The target is a bacterial 5-formyltetrahydrofolate cyclo-ligase: MDKAEARRTALAARDEAHDPERDRFAQARLRTALAPLAGRPIAGFLPIGTEIDPLPIMAELATEGPVGVPITPSLGHPLSFRAWTPETPLIDGKFGTRWPAEGDEVVPEVLIVPLVGFDRAGNRLGYGGGFYDRTLEALRAVRPTVAVGYAYAAQELEELPLEPTDQPLDAIVTEAETLRFT

The starting binder is a nanobody of 123 residues: EVQLVESGGGLVQPGGSLRLSCAASGFTFSSYWMSWVRQAPGKGLEWVAVISKDGSDTDYVDSVKGRFTISRDNAKKSLYLQMNSLRAEDTAVYYCARLAPGSTIPRMTFDVRGQGTLVTVSS

The site is mostly target loops, including I48, E51, P73 to L75, F95 and Y127 to G129, with K94 and T97 on strands and F131 on a helix. Numbering runs sequentially along each chain, without an antibody scheme. Every structure and binding effect here is a computational prediction, not a measurement. Each mutant is made from, and compared with, the best design so far, called the template.

## Mutant 1

Binder D57 rests against target F95, the backbone of T58 hydrogen-bonds to target K94, and G102 grazes target I48. Does D57L/T58R/G102V strengthen or weaken the complex?

It weakens it greatly, according to the prediction. No reliable pose emerges, so there are no new contacts to explain the loss.

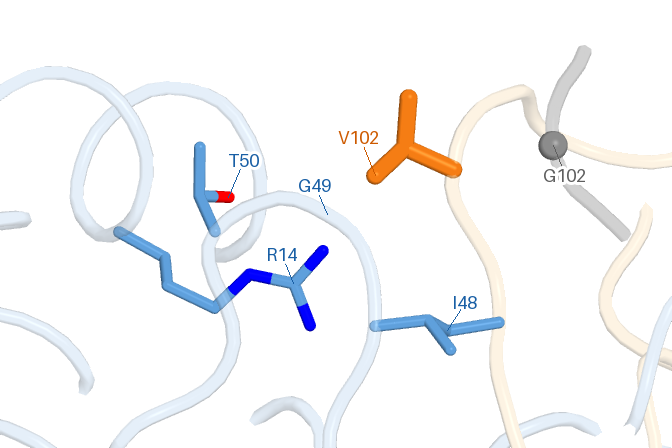
G102V near target R14, I48, G49 and T50, with the old residue gray, the new one orange and the target's residues blue. Only one of the repeated predictions is pictured each time, with dashes for its possible hydrogen bonds; the discussion ignores those that don't recur across predictions.

## Mutant 2

W33, in the binder's CDR1, lies against target F95. Would you expect W33F to destabilise the complex?

No, the complex is predicted to be stabilised. F33 still meets target F95, while binder I105 and P106 gain target P73, and contacts with target T72 and S74 are lost. The smaller ring may let the binder settle differently. This mutant becomes the template.

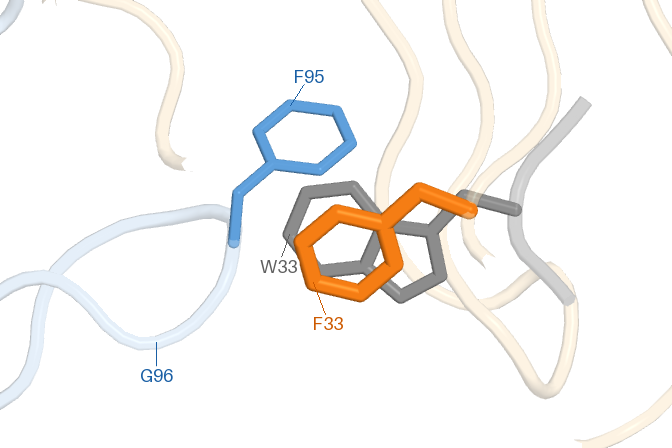
W33F beside target F95 and G96.

## Mutant 3

In CDR3, T104 touches target I48 and T97. What would you expect T104S to do to binding, if anything?

Probably nothing, the prediction says, and the template stays. Serine only brushes target I48, F95 and T97, suggesting that the packing of threonine's methyl group adds little.

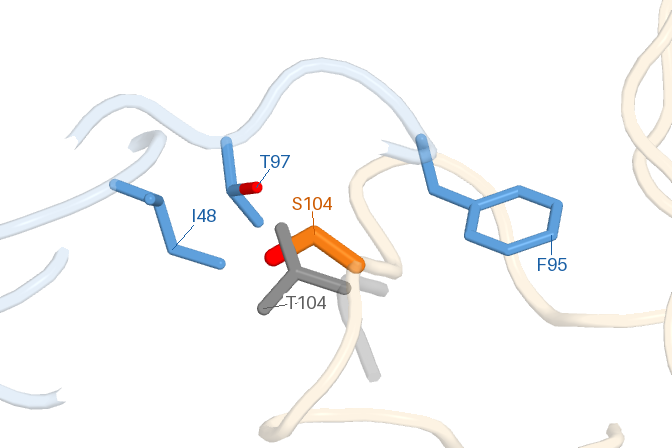
T104S among target I48, F95 and T97.

## Mutant 4

Binder T104 touches target I48 and T97, and I105 meets target P73, F95 and F131. Binder R107 forms a salt bridge with target E51 and hydrogen-bonds to the backbone of target L46. Assume T104F/I105G/R107H were introduced. Is binding predicted to drop?

Yes, it is predicted to drop. F104 meets target F95 and T97, G105 makes only faint contact, and H107 hydrogen-bonds to target E51 without a salt bridge. Losing isoleucine's hydrophobic bulk is a plausible cause, though it is not isolated.

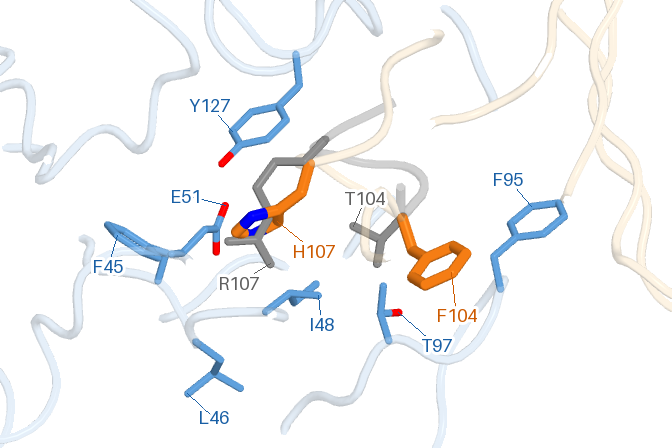
R107H and T104F with target L46, I48, E51, F95, T97 and Y127.

## Mutant 5

Besides its polar bonds, binder R107 lies along target I48, P114 and Y127, whereas F110 hardly reaches target A4. Does R107H/F110I strengthen or weaken the complex?

It is predicted to do neither, so the template stands. H107 hydrogen-bonds to target E51 and retains target P114 and Y127, while I110 stays peripheral. A polar ring can apparently do much of arginine's job.

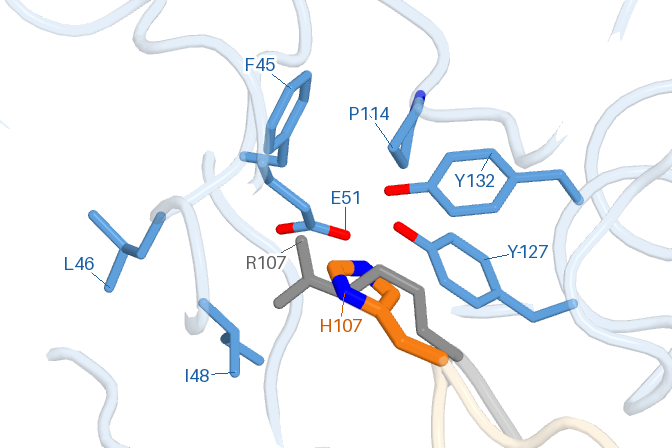
R107H with target L46, I48, E51, P114 and Y127.

## Mutant 6

D59, in CDR2, hydrogen-bonds to the backbone of target L75, and R107 pairs with target E51. Would you expect D59E/R107S to destabilise the complex?

Yes, the modelled complex is destabilised. E59 trades its backbone bond for a salt bridge with target K94. S107 hydrogen-bonds to target E51 but loses target L46, I48 and P114. The new charge pair seems insufficient to repay these losses.

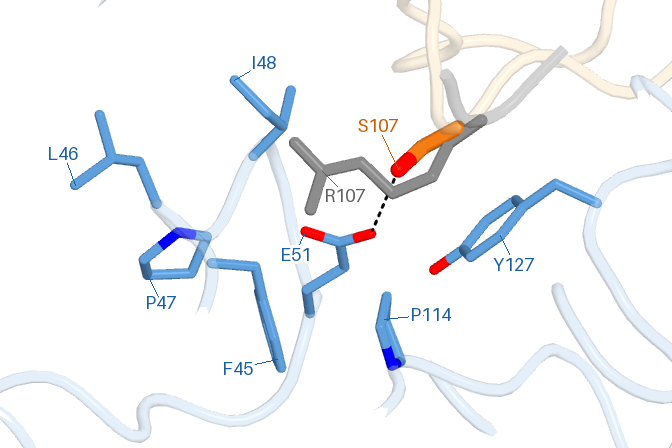
R107S with target L46, I48, E51, P114 and Y127.

## Mutant 7

Binder D57 touches target K94 and F95 and hydrogen-bonds to the latter's backbone, while F110 skims target A4. What, if anything, should D57E/F110S do to binding?

Probably nothing: predicted binding is about level, and neither swap is kept. E57 preserves the backbone bond, and S110 has no lasting contact. The longer acid appears able to stand in for aspartate.

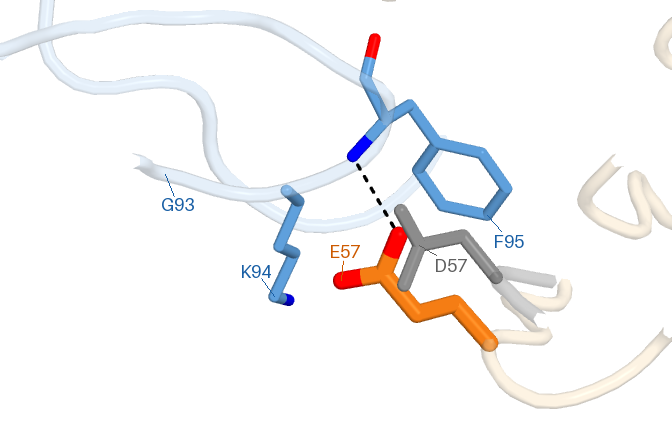
D57E beside target G93, K94 and F95.

## Mutant 8

V50, in CDR2, sits against target F95, and F110 remains at the fringe near target A4. Suppose V50I/F110L is introduced. Is binding predicted to drop?

No, it is predicted to rise, and both swaps enter the template. I50 reaches target L75 as well as F95, while L110 makes no stable contact. Isoleucine's extra carbon may improve hydrophobic packing, although neither swap is tested alone.

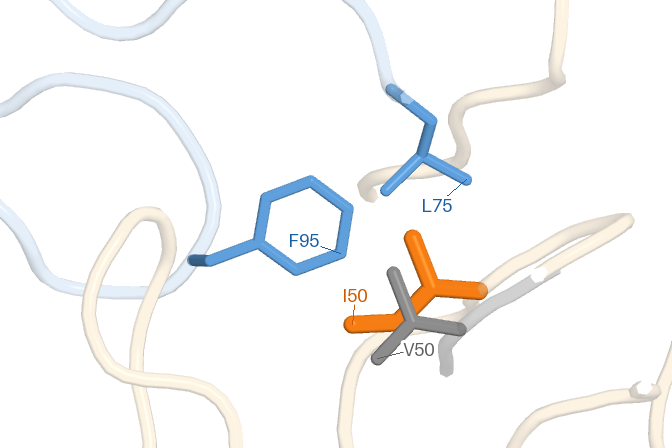
V50I with target L75 and F95.

## Mutant 9

Binder S52 and D57 both touch target F95, with D57 also bonding to its backbone. Does S52F/D57N strengthen or weaken the complex?

It weakens the predicted complex severely. F52 still meets target F95, but N57 loses steady contact, and framework W47 leaves target L75. The large ring may crowd CDR2, the lost carboxylate may matter, or both.

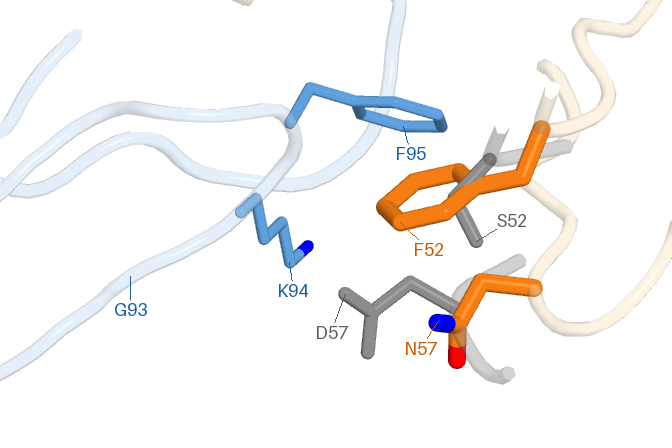
D57N and S52F near target G93, K94 and F95.

## Mutant 10

Binder I51 just grazes target F95, D57 bonds to that residue's backbone, and R107 pairs with target E51. Would you expect I51V/D57N/R107I to destabilise the complex?

Yes, the predicted destabilisation is large. The mutant has no trustworthy pose, so blaming the removal of two charged side chains is only an inference.

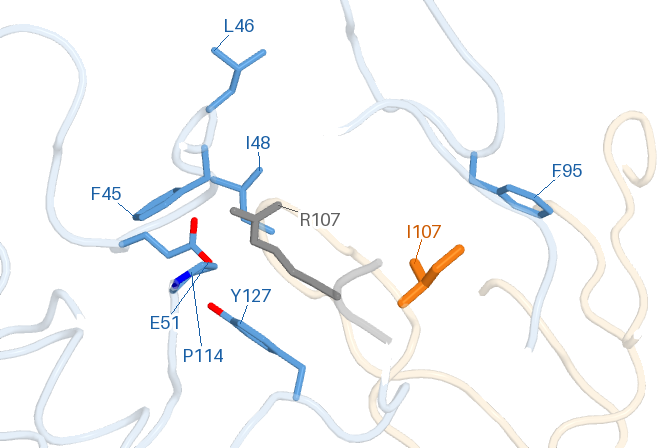
R107I, laid onto the earlier design's pose, with target L46, I48, E51, P114 and Y127.

## Mutant 11

Binder F33, I50 and D57 gather around target F95, with I50 also touching target L75. What would you expect F33W/I50V/D57E to do to binding?

Probably weaken it, by the prediction. All three still meet target F95 and E57 keeps the backbone bond, though binder W47 loses target L75. The contacts explain little, but since D57E appears tolerated in mutant 7, the two reversions are likelier causes.

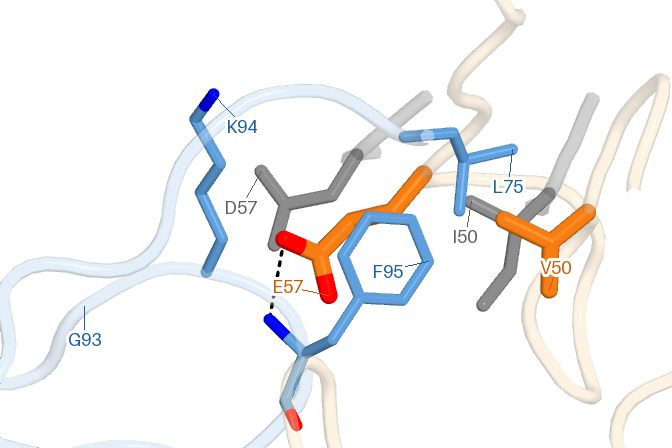
D57E and I50V with target L75, G93, K94 and F95.

## Mutant 12

The backbone of binder T58 bonds to target K94. In CDR3, I105 meets target P73, F95 and F131, and P106 meets target L79 and F131. With T58I/I105L/P106L in place, is binding predicted to drop?

No, it is predicted to rise, making this the template. L105 keeps isoleucine's partners and adds a backbone-to-backbone hydrogen bond with target F95. L106 shifts to target P70, P73 and T97, while I58 makes only glancing contact. Replacing the rigid proline may let CDR3 fit better, but no single swap can be credited.

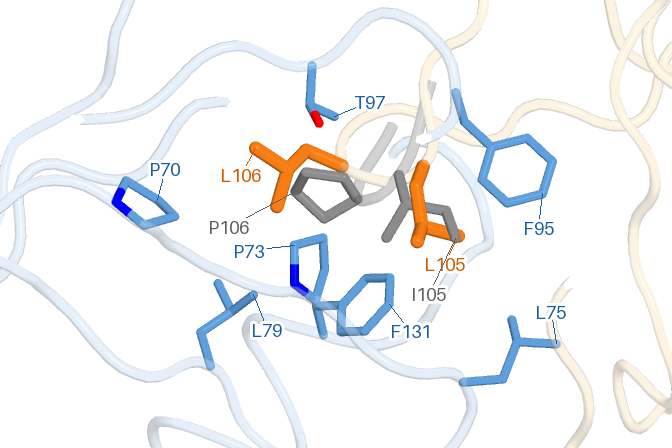
I105L and P106L among target P70, P73, L79, F95, T97 and F131.

## Mutant 13

Binder D59 bonds to the backbone of target L75, T104 touches target G96, and L106 nestles against target P70, P73 and T97. Does D59Y/T104L/L106Y strengthen or weaken the complex?

It weakens it sharply in the prediction, and no dependable pose is found. Three larger side chains may overfill the interface, but there are no contacts to confirm this.

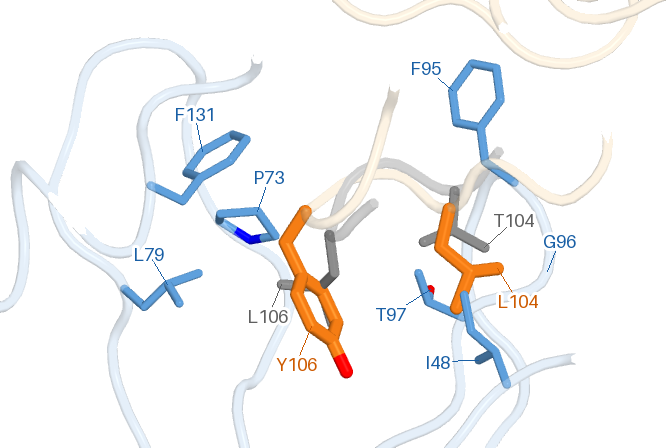
L106Y and T104L near target I48, P73, F95, G96, T97 and F131.

## Mutant 14

Binder D57 lies against target K94 and F95, hydrogen-bonding to the F95 backbone. Would you expect D57L alone to destabilise the complex?

Yes, the complex is predicted to be strongly destabilised. L57 still touches target F95 but loses both the hydrogen bond and target K94. Leucine resembles aspartate in shape, so the polar end is probably what counts: it can accept a backbone hydrogen bond and complement a nearby lysine. This swap might also account for mutant 1.

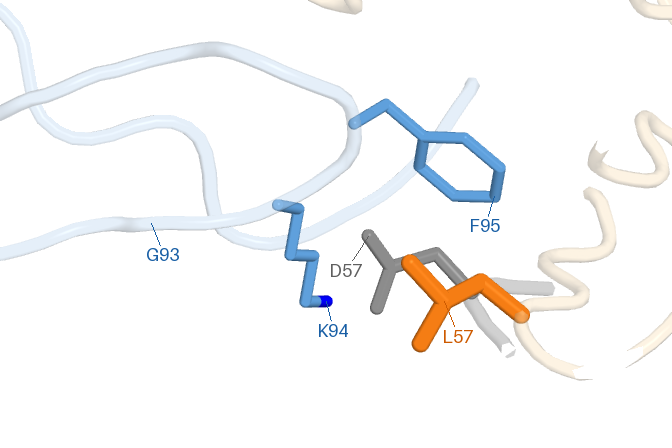
D57L beside target G93, K94 and F95.

## Mutant 15

Binder I50 touches target L75 and F95, R107 pairs with target E51, and T109 bonds to the backbone of target Y127. What, if anything, would I50F/R107L/T109L do to binding?

Probably weaken it a great deal, the prediction says. F50 keeps the same partners, L107 retains only target Y127, and L109 exchanges its hydrogen bond for packing against target R7, L11 and Y127. Nonpolar side chains likely leave the target's polar groups unsatisfied.

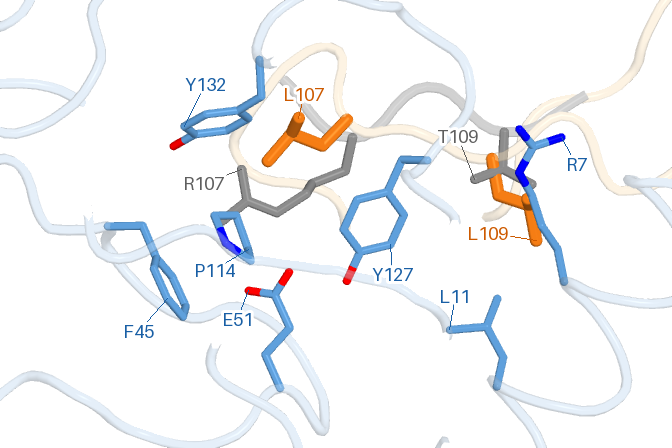
R107L and T109L with target R7, L11, E51, P114 and Y127.

## Mutant 16

Binder R107 bonds to target E51 and L46, while M108 touches target L75 and shares a backbone hydrogen bond with target G128. Assume R107Y/M108L were introduced. Is binding predicted to drop?

Yes, a drop is predicted. Y107 preserves arginine's packing but neither polar bond. L108 holds the backbone bond but moves from target L75 to G129, and binder L105 loses its bond to target F95. Packing alone may be insufficient at 107, though either swap could contribute.

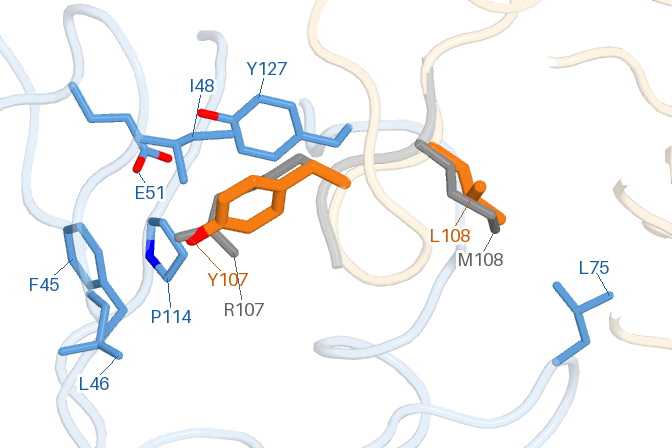
R107Y and M108L with target L46, I48, E51, L75, P114 and Y127.

## Mutant 17

Binder D57 and D59 hydrogen-bond to the backbones of target F95 and L75, respectively. Does D57E/D59Y strengthen or weaken the complex?

It weakens the modelled complex. E57 keeps aspartate's contacts, but Y59 bonds to the backbone of target P73 instead, and binder L105 loses target F131. Given mutant 7, the bulky tyrosine is the likelier cause.

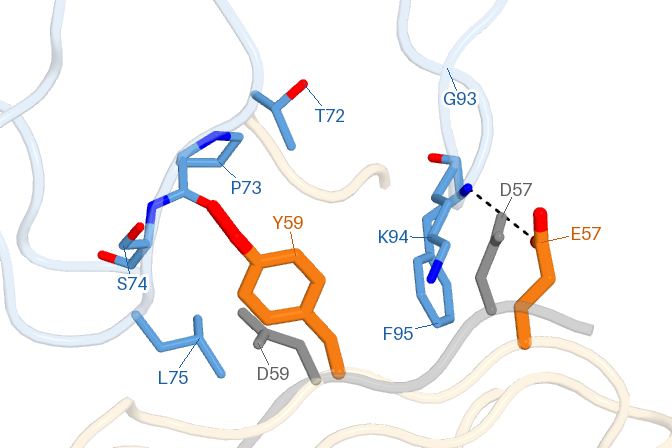
D59Y and D57E near target P73, S74, L75, K94 and F95.

## Mutant 18

Binder D57, D59 and M108 hydrogen-bond to the target backbone at F95, L75 and G128, respectively. Would you expect D57I/D59T/M108V to destabilise the complex?

Yes, and the predicted loss is large. I57 and T59 keep their packing partners and V108 makes only light contact, but all three hydrogen bonds disappear. As with D57L, touching the target seems a poor substitute for bonding to it.

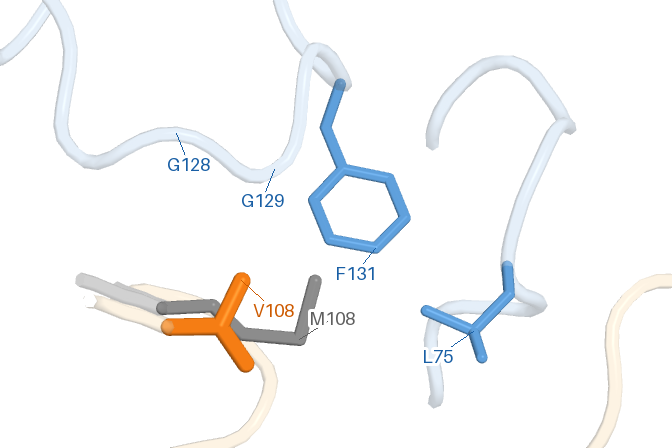
M108V near target L75, G128, G129 and F131.

## What this target wants

The best design is mutant 12, which carries W33F/V50I/T58I/I105L/P106L/F110L relative to the start. It is predicted to bind far better than the starting nanobody, with a confidently modelled interface.

Its sequence is: EVQLVESGGGLVQPGGSLRLSCAASGFTFSSYFMSWVRQAPGKGLEWVAIISKDGSDIDYVDSVKGRFTISRDNAKKSLYLQMNSLRAEDTAVYYCARLAPGSTLLRMTLDVRGQGTLVTVSS

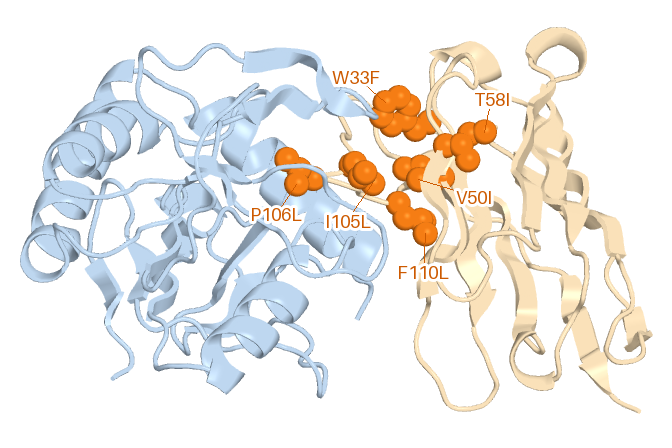
The whole final complex, with the target pale blue, the binder pale orange and the side chains that differ from the start as orange spheres.

The predictions favor well-fitted hydrophobic side chains around target F95, L75 and P73: phenylalanine at binder position 33, isoleucine at 50, and leucines at 105 and 106. Of these, only F33 is shown to help on its own.

They also favor polar partners for the target's loop backbones. Binder position 57 wants an acid, with aspartate retained and glutamate apparently tolerated. Aspartate is preferred at 59, on evidence from combined swaps. Position 107 suits a side chain that both bonds to target E51 and lies against target P114 and Y127, as arginine and histidine do. Binder M108 and T109 add bonds to the target backbone at G128 and Y127. Framework W47 and D62 bond to target G128 and H77 but are never varied, while binder position 110 seems permissive.

Above all, the predictions argue against trading these hydrogen bonds for nonpolar contact, most clearly at binder position 57. Mutants that strip the side chain from 105, or place large aromatic rings at 50, 52, 59 or 106, also fare poorly, although always alongside other swaps.